Nanobody variants against a CYTH domain-containing protein

A glycine in a surface loop marks the binding site on the target, a CYTH domain-containing protein from Catalimonadaceae. Having no side chain, it leaves the backbone there open to a partner. The binder was a 124-residue nanobody, numbered sequentially rather than by an antibody scheme. All structures and effects reported here came from a predictive model, and real binding may differ.

Target sequence: MAKEIERKFLVDELPAFITSQYHGIDILQGYITNDTSGRQVRIRRKGGKYYLTVKDRGLLEREEVEIELSEAQFHALWPLTEARNLHKKRFEVPHGTFTIEVDVFEDKLCGLVMAEVEFTSVQQSQQLDVPSWFGKEVTEDLHYTNSHLASSQQVPDVRL

Starting nanobody: QVQLVESGGGLVQAGDSLRVSCAGSGFTFSKYAMGWFRQAPGKEREFVASINQRGVKVYADSVRGRFTISRDNAESMMYLQMNSLKPEDTAVYYCAALNPRRSFLLPPEEIDYWGQGTQVTVSS

Structure prediction before any mutation:
């Protein structure tokens, strides 16, 4: 069973090379479960492939199981994600030994830009040389979980 | 009908500052990502800066640190403050707007709305 450890950051100024040098992968993602205290079940279309993922609840370290779906299976499940889905483009950008995932949200969440980095351990996560263009870290802010964002009609107000 | 009207261009000397403006009408300004492009004689139109619906900014490397993009949704205005101008900044500067379902991540050929441009000339 693979564990998911990630850190998330808002982005207020995005370096131009991210979008000029890397291809944005179209992601359509929806949540079958809306239980904030239990396991999350999501489905995703990414780069022409379809996935079902079950995650334990957690902000930093999460256990995750992912299986591939057929296109037909994805479409059969998709109506169950009504009002709990999102659309984004993901740029996968090398940064030293890490890969930064820059998510540019579209449609109802248009305007939100986030950076995520995944790690193999908590110790590795603490060694990240945080790029200067990363904004506020929101790793532990439940308003910026993908499941919460999927159920939102607008971008959370992070600037008071 | 969507209209974008640039203003504030002119002739300045190298090292000077200049502010160009874009007035938008015919749409709900705050719902659009906005950007600046420029075209020098004999060259292709190039990206300068953009600012999305939430205020996230992108700058071309050639202008980052010298130019500042901003927007005023109440006045339906976008601005480009250009500091430390160089002769190579000489170009026609164009305002651009994207539709409300998209962020600033469109390549130039996918921009649907353009202004007519304002000339900026920087003499040495």
């Amino acid at each position: 069973m693979a564990k998911e450890i990630e850190r998330k950051f808002l982005v207020d100024e995005l370096p131009a090379f991210i979008t000029s040098q890397y291809h944005g992968i179209d992601i359509l993602q929806g949540y079958i479960t809306n239980d904030t205290s239990g396991r999350q079940v999501r489905i995703r279309r990414k780069g022409g492939k379809y996935y079902l993922t079950v995650k334990d609840r957690g902000l930093l370290e999460r256990e995750e199981v992912e299986i591939e779906l057929s296109e037909a299976q994805f479409h059969a499940l998709w109506p169950l994600t009504e009002a709990r889905n999102l659309h984004k483009k993901r740029f996968e950008v090398p940064h030293g030994t890490f890969t930064i995932e820059v998510d540019v949200f579209e449609d109802k969440l248009c305007g939100l830009v986030m950076a995520e980095v995944e790690f193999t351990s908590v110790q590795q996560s603490q060694q990240l040389d945080v790029p200067s263009w990363f904004g506020k870290e929101v790793t532990e802010d439940l308003h910026y979980t993908n499941s919460h964002l999927a159920s939102s009609q607008q971008v959370p107000d992070v600037r008071l | 009908q969507v209209q974008l009207v640039e203003s504030g261009g002119g002739l300045v000397q190298a090292g000077d500052s200049l502010r160009v403006s874009c007035a938008g009408s015919g749409f709900t300004f705050s719902k659009y990502a906005m950007g600046w492009f420029r075209q020098a004689p004999g060259k292709e139109r190039e990206f300068v800066a953009s600012i999305n619906q939430r205020g996230v900014k992108v700058y071309a490397d050639s202008v980052r640190g010298r130019f500042t993009i901003s927007r005023d949704n109440a006045e339906s205005m976008m601005y480009l403050q250009m500091n430390s101008l160089k002769p190579e900044d000489t170009a026609v500067y164009y305002c651009a707007a994207l539709n409300p379902r998209r962020s600033f991540l469109l390549p130039p050929e996918e921009i649907d709305y353009w202004g007519q441009g304002t000339q900026v000339t920087v003499s040495s």

In the starting model, the nanobody's CDR2 loop lay against the target's Gly111 and the stretch from Val11 to Ala16. Its CDR3 loop reached the target's Asp107 and a largely nonpolar patch including Leu14, Phe91 and Val104. Each variant was made from, and compared with, the best design so far, called the reference.

Variant 1. Mutating arginine 54 to glutamate and valine 56 to alanine in CDR2 was predicted to diminish binding sharply. Arg54 had rested on the target's Gly111, Leu112, Val155 and Val158 and hydrogen-bonded to Tyr144 and the Pro156 backbone. Val56 had covered the target's Val11, Asp12 and Val113. The variant could not be placed reliably, so its contacts were unknown. An acid beside nonpolar groups and a shortened valine were both plausible causes.

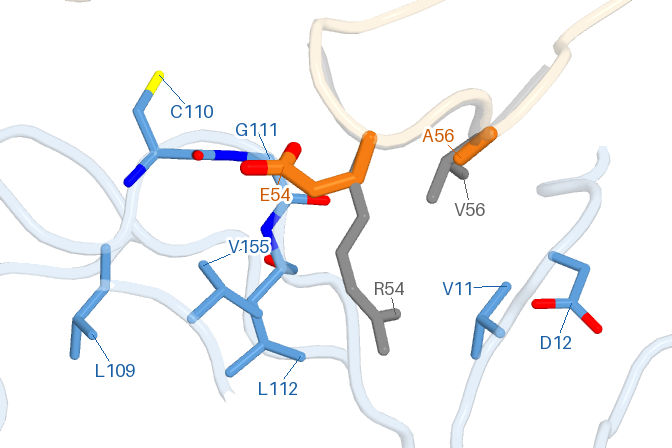
Arginine 54 to glutamate and valine 56 to alanine, laid onto the earlier pose near the target's Val11, Gly111 and Val155, with old side chains gray, new ones orange and target residues blue. These views use one predicted model apiece and draw its polar contacts as dashes; the text follows the consensus of the predictions, so the two can differ.

Variant 2. Tyrosine 59 to leucine in CDR2, with arginine 101 to leucine in CDR3, was predicted to be very harmful. Leu59 still touched the target's Glu13, but Leu101 only grazed Asp107, with which the arginine had formed a salt bridge and a backbone hydrogen bond. Binder Val58 also left the target's Leu14. Losing the Asp107 pairing was the likelier cause, though it was not tested alone.

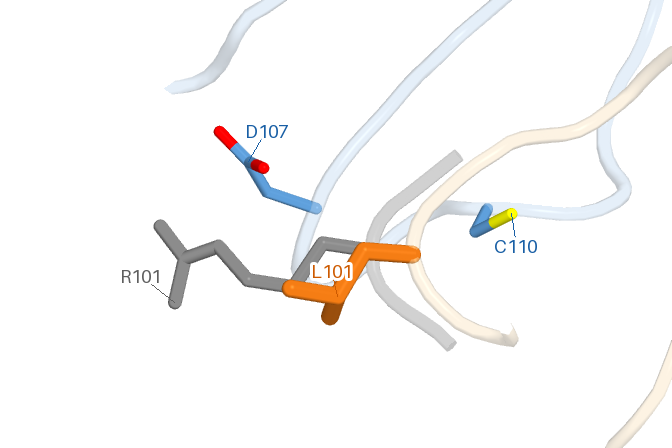
Arginine 101 to leucine, beside the target's Asp107 and Cys110.

Variant 3. Proline 107 to serine in CDR3 was predicted to boost binding. Neither residue touched the target consistently, but binder Gln53 gained contact with the target's Cys110. Removing the rigid proline ring may have let the loops settle differently. This variant became the reference.

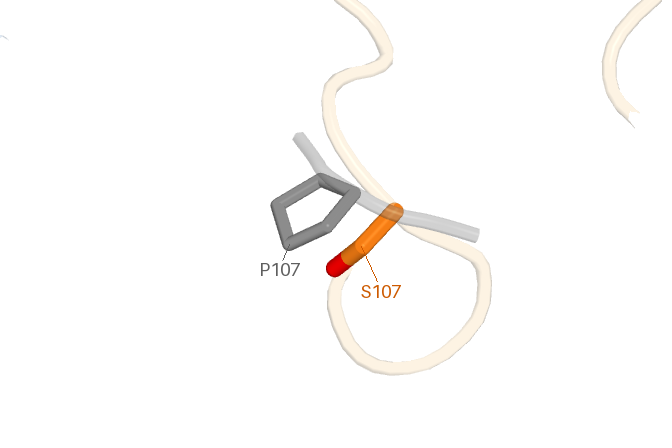
Proline 107 to serine, with no target residue near enough to be drawn.

Variant 4. Arginine 54 to leucine and glycine 55 to arginine in CDR2, plus leucine 106 to tyrosine in CDR3, were together predicted to be helpful. Leu54 gave up the hydrogen bond to the target's Tyr144 but stayed on Gly111, Leu112 and Val155, a surface suited to a nonpolar side chain. Arg55 only brushed the target's Asp12 and Leu160, and Tyr106 met Thr19 more loosely than the leucine had. Binder Gln53 gained the target's Gly111 and binder Ser103 a backbone hydrogen bond to Glu106, while binder Phe104 lost Val104 and Val113. No single mutation could be credited, and all were carried forward.

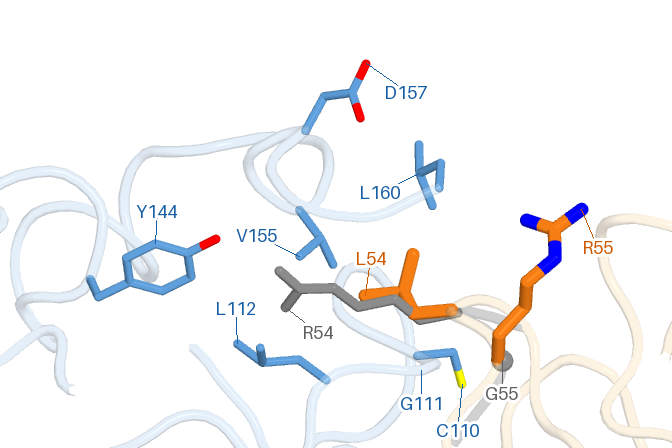
Arginine 54 to leucine and glycine 55 to arginine, near the target's Gly111, Leu112, Tyr144 and Val155.

Variant 5. For valine 56 to leucine in CDR2, the prediction was greatly diminished binding. Leucine touched the target's Val11 and Val113, as valine had. However, binder Gln53 lost the target's Cys110 and Gly111, and binder Ser103 lost its bond to Glu106. The longer side chain probably held the nanobody away from the glycine loop.

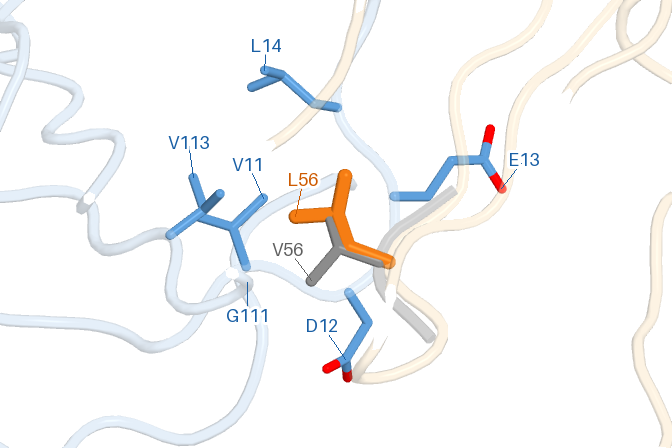
Valine 56 to leucine, among the target's Val11, Asp12, Leu14 and Val113.

Variant 6. Leucine 54 to glutamine, serine 103 to asparagine and tyrosine 106 to lysine were jointly predicted to be harmful. Gln54 no longer reached the target's Leu112, and Lys106 merely skimmed Ala16 and Ser20. Ser103 had hydrogen-bonded to the target backbone at Phe105 and Gly111 and, through its own backbone, to Glu106. Asn103 touched the target's Val104 but kept only the Phe105 bond. Binder Gln53 and Val56 also lost contacts, suggesting a generally looser fit.

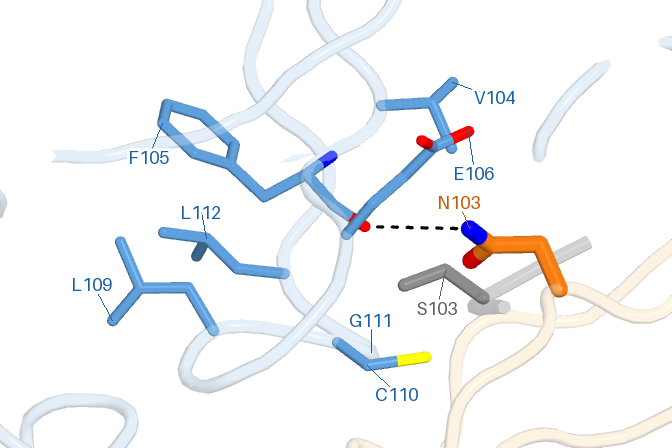
Serine 103 to asparagine, beside the target's Val104, Phe105 and Gly111.

Variant 7. On its own, serine 103 to aspartate in CDR3 was predicted to diminish binding severely. The serine's hydrogen bonds vanished, and Asp103 made no lasting contact. Binder Gln53 again left the target's Cys110 and Gly111, and binder Val56 left Val11. Unlike a hydroxyl, a charged carboxylate cannot donate hydrogen bonds to backbone carbonyls, and the target's nearby Glu106 may have repelled it.

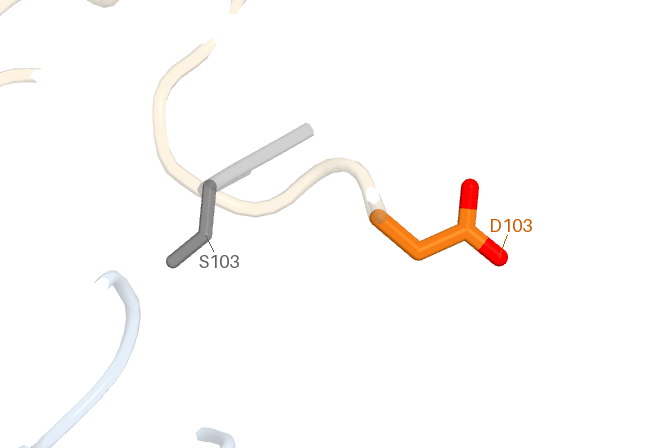
Serine 103 to aspartate, with the old binder laid onto the new pose and no target residue within drawing range.

Variant 8. Valine 58 to methionine in CDR2 was predicted to be harmless, leaving binding about the same. Methionine extended the valine's contact with the target's Ala16 to Leu14 and Pro15, while neighboring binder residues traded contacts. This spot apparently had room for a longer nonpolar side chain but did not reward it. The reference was retained.

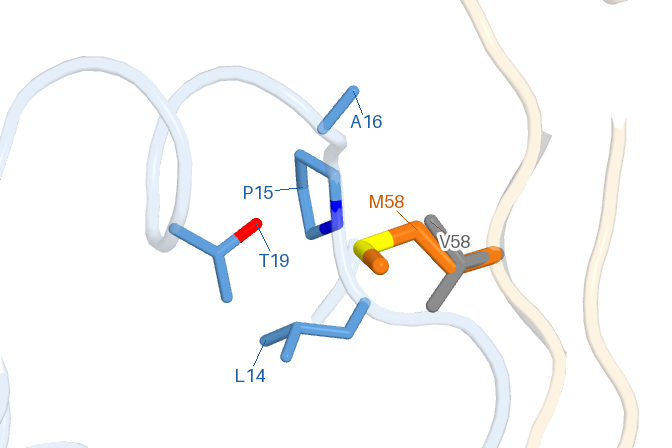
Valine 58 to methionine, against the target's Leu14, Pro15 and Ala16.

Variant 9. Consecutive CDR2 mutations, lysine 57 to leucine, valine 58 to threonine and tyrosine 59 to aspartate, were predicted to be highly harmful. Lys57 had paired its backbone with that of the target's Asp12 and Leu14, while Val58 lay on Ala16 and Tyr59 on Glu13. No dependable binding arrangement emerged for the variant. Removing a positive charge and adding a negative one beside the target's acidic Asp12 and Glu13 may have disrupted the pairing.

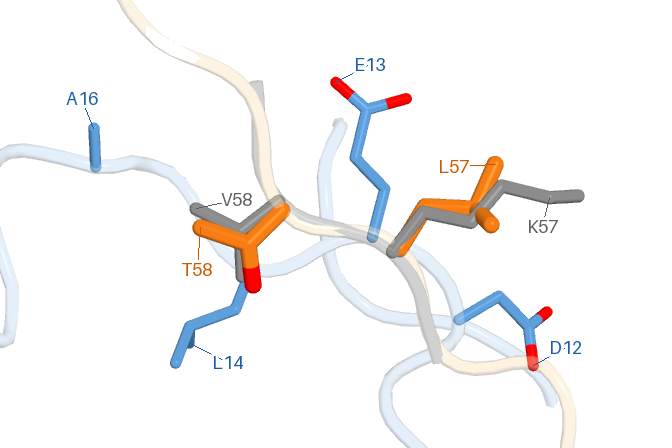
Lysine 57 to leucine and valine 58 to threonine, superimposed on the earlier pose along the target's Asp12, Glu13, Leu14 and Ala16.

Variant 10. Arginine 102 to glycine in CDR3 was predicted to diminish binding. The arginine had only grazed the target's Glu106 and Cys110, and glycine grazed just Cys110. Binder Asn52 and Gln53 lost their packing on the glycine loop, although Gln53 gained a hydrogen bond to the Cys110 backbone and binder Phe104 regained the target's Val104 and Val113. The arginine may have steadied CDR3 or offered a useful charge near Glu106.

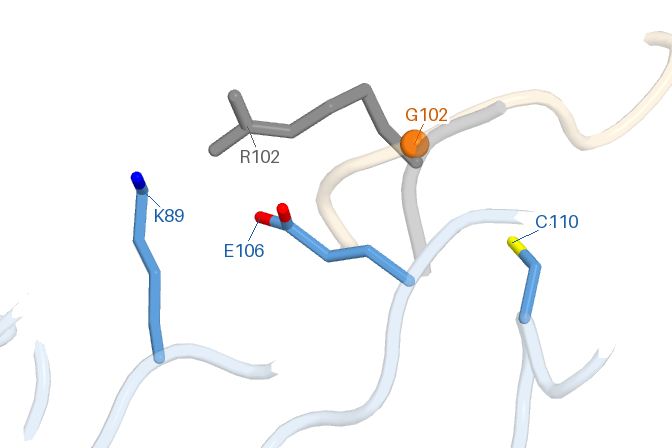
Arginine 102 to glycine, near the target's Lys89, Glu106 and Cys110.

Variant 11. A harmful effect was predicted for arginine 55 to lysine combined with serine 103 to glutamine. Lys55, like the arginine, hardly met the target. Gln103 kept the hydrogen bonds to the target's Phe105 and Gly111 and added packing on Val104, Cys110 and Gly111, but lost the Glu106 bond. Binder Arg101 also lost its salt bridge and backbone bond to the target's Asp107, perhaps because the bulkier glutamine displaced that part of CDR3.

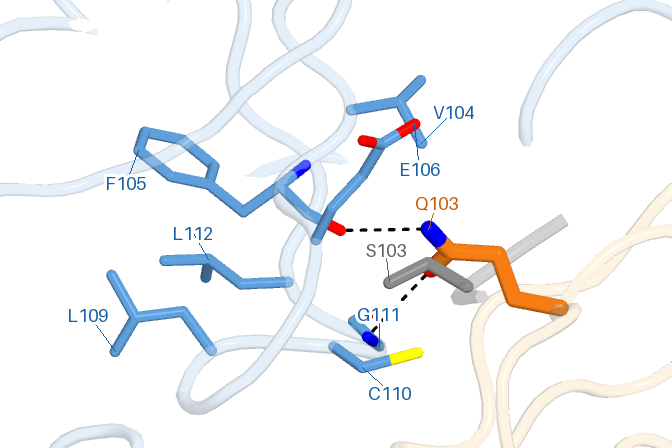
Serine 103 to glutamine, among the target's Val104, Phe105, Cys110 and Gly111.

Variant 12. Asparagine 52 to serine and valine 58 to leucine, both in CDR2, were predicted to diminish binding. Ser52 preserved the hydrogen bond to the target's Gly111 backbone, and Leu58 added Leu14 to its Ala16 contact. Among shifts elsewhere, binder Ser103 lost its bond to the target's Glu106. The contacts did not clearly explain the decline.

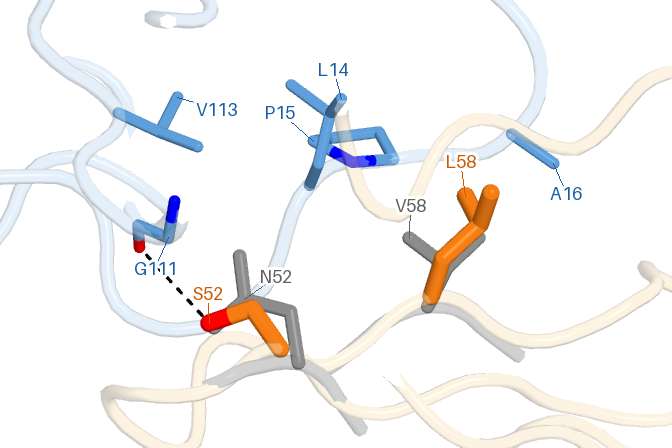
Valine 58 to leucine and asparagine 52 to serine, near the target's Leu14, Ala16 and Gly111.

Variant 13. In CDR3, leucine 98 to glycine with phenylalanine 104 to leucine was predicted to boost binding. Position 98 made no stable target contact before or after. Binder Phe104 had lain on the target's Leu14 and Thr19, whereas Leu104 lay on Val104. The smaller side chain may have fitted this patch better, or the glycine may have relaxed the loop. Both mutations entered the reference.

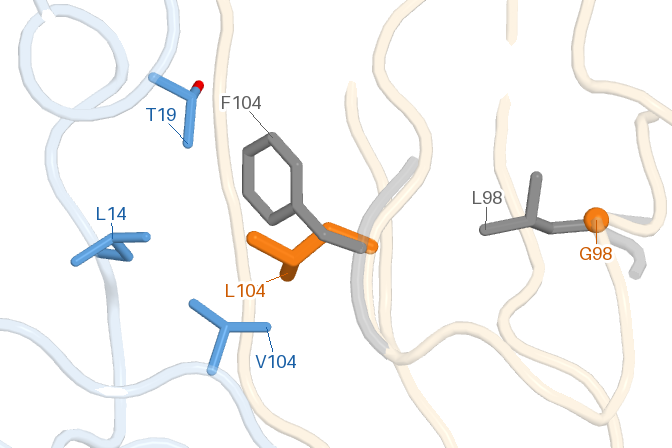
Phenylalanine 104 to leucine and leucine 98 to glycine, with the target's Leu14, Thr19 and Val104.

Variant 14. Arginine 55 to leucine, arginine 102 to serine and serine 103 to asparagine were predicted to be harmful as a set. Leu55 settled on the target's Leu160, which the arginine had only brushed, and Ser102 remained peripheral. Asn103 hydrogen-bonded to the target backbone at Phe105 and Leu112, losing the Gly111 and Glu106 bonds. Binder Arg101 lost its backbone bond to the target's Asp107. Disturbance of this CDR3 segment probably outweighed the new nonpolar contact.

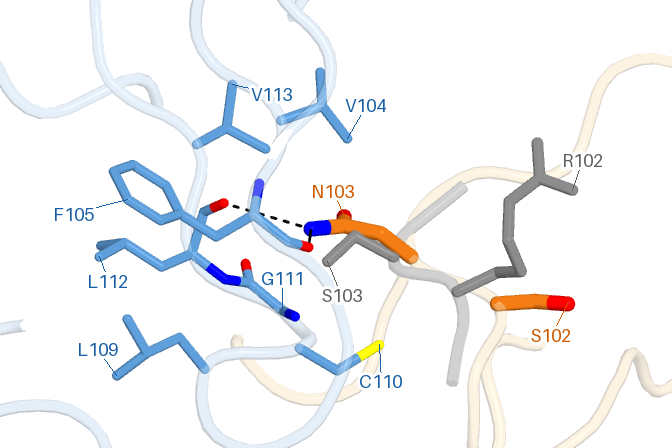
Serine 103 to asparagine and arginine 102 to serine, beside the target's Phe105, Cys110, Gly111 and Leu112.

Variant 15. Little change in binding was predicted for leucine 54 to asparagine, isoleucine 111 to valine and aspartate 112 to tyrosine. Asn54 kept the target's Gly111 but lost Leu112 and Val155, and binder Gln53 slipped off Gly111. Binder positions 111 and 112, in CDR3, stayed clear of the target. The leucine's packing therefore seemed dispensable, unless the other mutations compensated. None was carried forward.

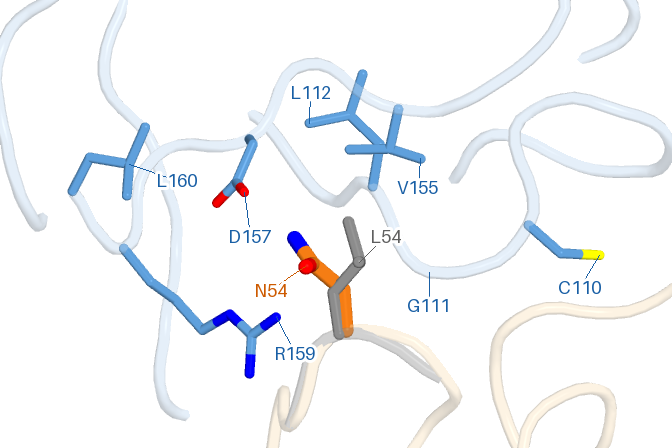
Leucine 54 to asparagine, near the target's Gly111, Leu112 and Val155.

Variant 16. Glutamine 53 to lysine, with leucine 104 returned to phenylalanine, was predicted to diminish binding. Lys53 kept the target's Cys110 but lost Gly111. Binder Phe104 added the target's Leu14 and Val113 to its Val104 contact, yet this broader packing did not yield a better design. The result was consistent with a preference for leucine, but the lysine could equally have been responsible.

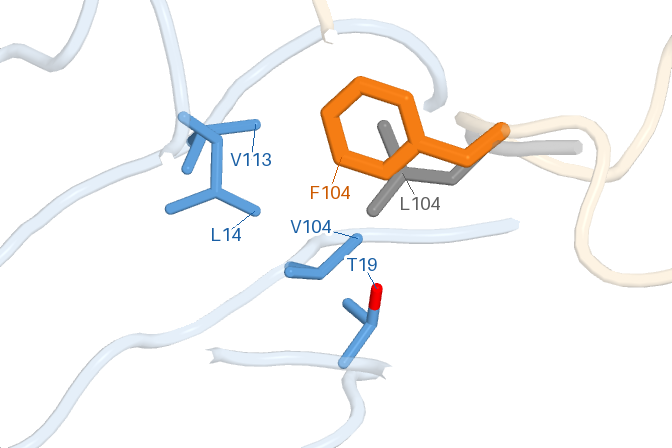
Leucine 104 to phenylalanine, among the target's Leu14, Thr19, Val104 and Val113.

The best design overall was variant 13, which was predicted to bind far better than the starting nanobody, with a confidently modelled interface. It carried Leu54, Arg55, Gly98, Leu104, Tyr106 and Ser107.

Final nanobody: QVQLVESGGGLVQAGDSLRVSCAGSGFTFSKYAMGWFRQAPGKEREFVASINQLRVKVYADSVRGRFTISRDNAESMMYLQMNSLKPEDTAVYYCAAGNPRRSLLYSPEEIDYWGQGTQVTVSS

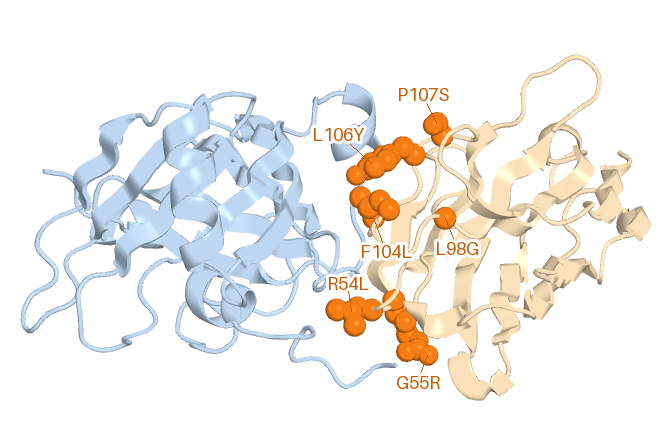
The final complex, with the target pale blue, the binder pale orange and side chains that differ from the start as orange spheres.

The predictions favored a binder that fitted closely to the target's exposed backbone. At the Gly111 loop, this meant Asn52 and Gln53 from CDR2 and a small hydrogen-bond donor, serine, at binder position 103. Binder Arg101 paired with the target's Asp107, and Arg102 was worth keeping despite its slight contact. Along the target's Asp12 to Leu14, the predictions favored retaining Lys57 with its backbone pairing, with Tyr59 and framework Arg64 engaging Glu13.

The favored nonpolar side chains were mostly modest in size: valine at binder position 56 against the target's Val11 and Val113 and, less certainly, leucines at 54 against Leu112 and Val155 and at 104 against Val104. Binder Tyr106 rested on the target's Phe91, position 58 tolerated methionine, and serine was preferred to proline at 107, away from the interface. The predictions argued against extra bulk at binder positions 56 and 103 and against glycine at 102. They also disfavored acidic side chains facing this site, clearly at position 103 and tentatively at 54 and 59.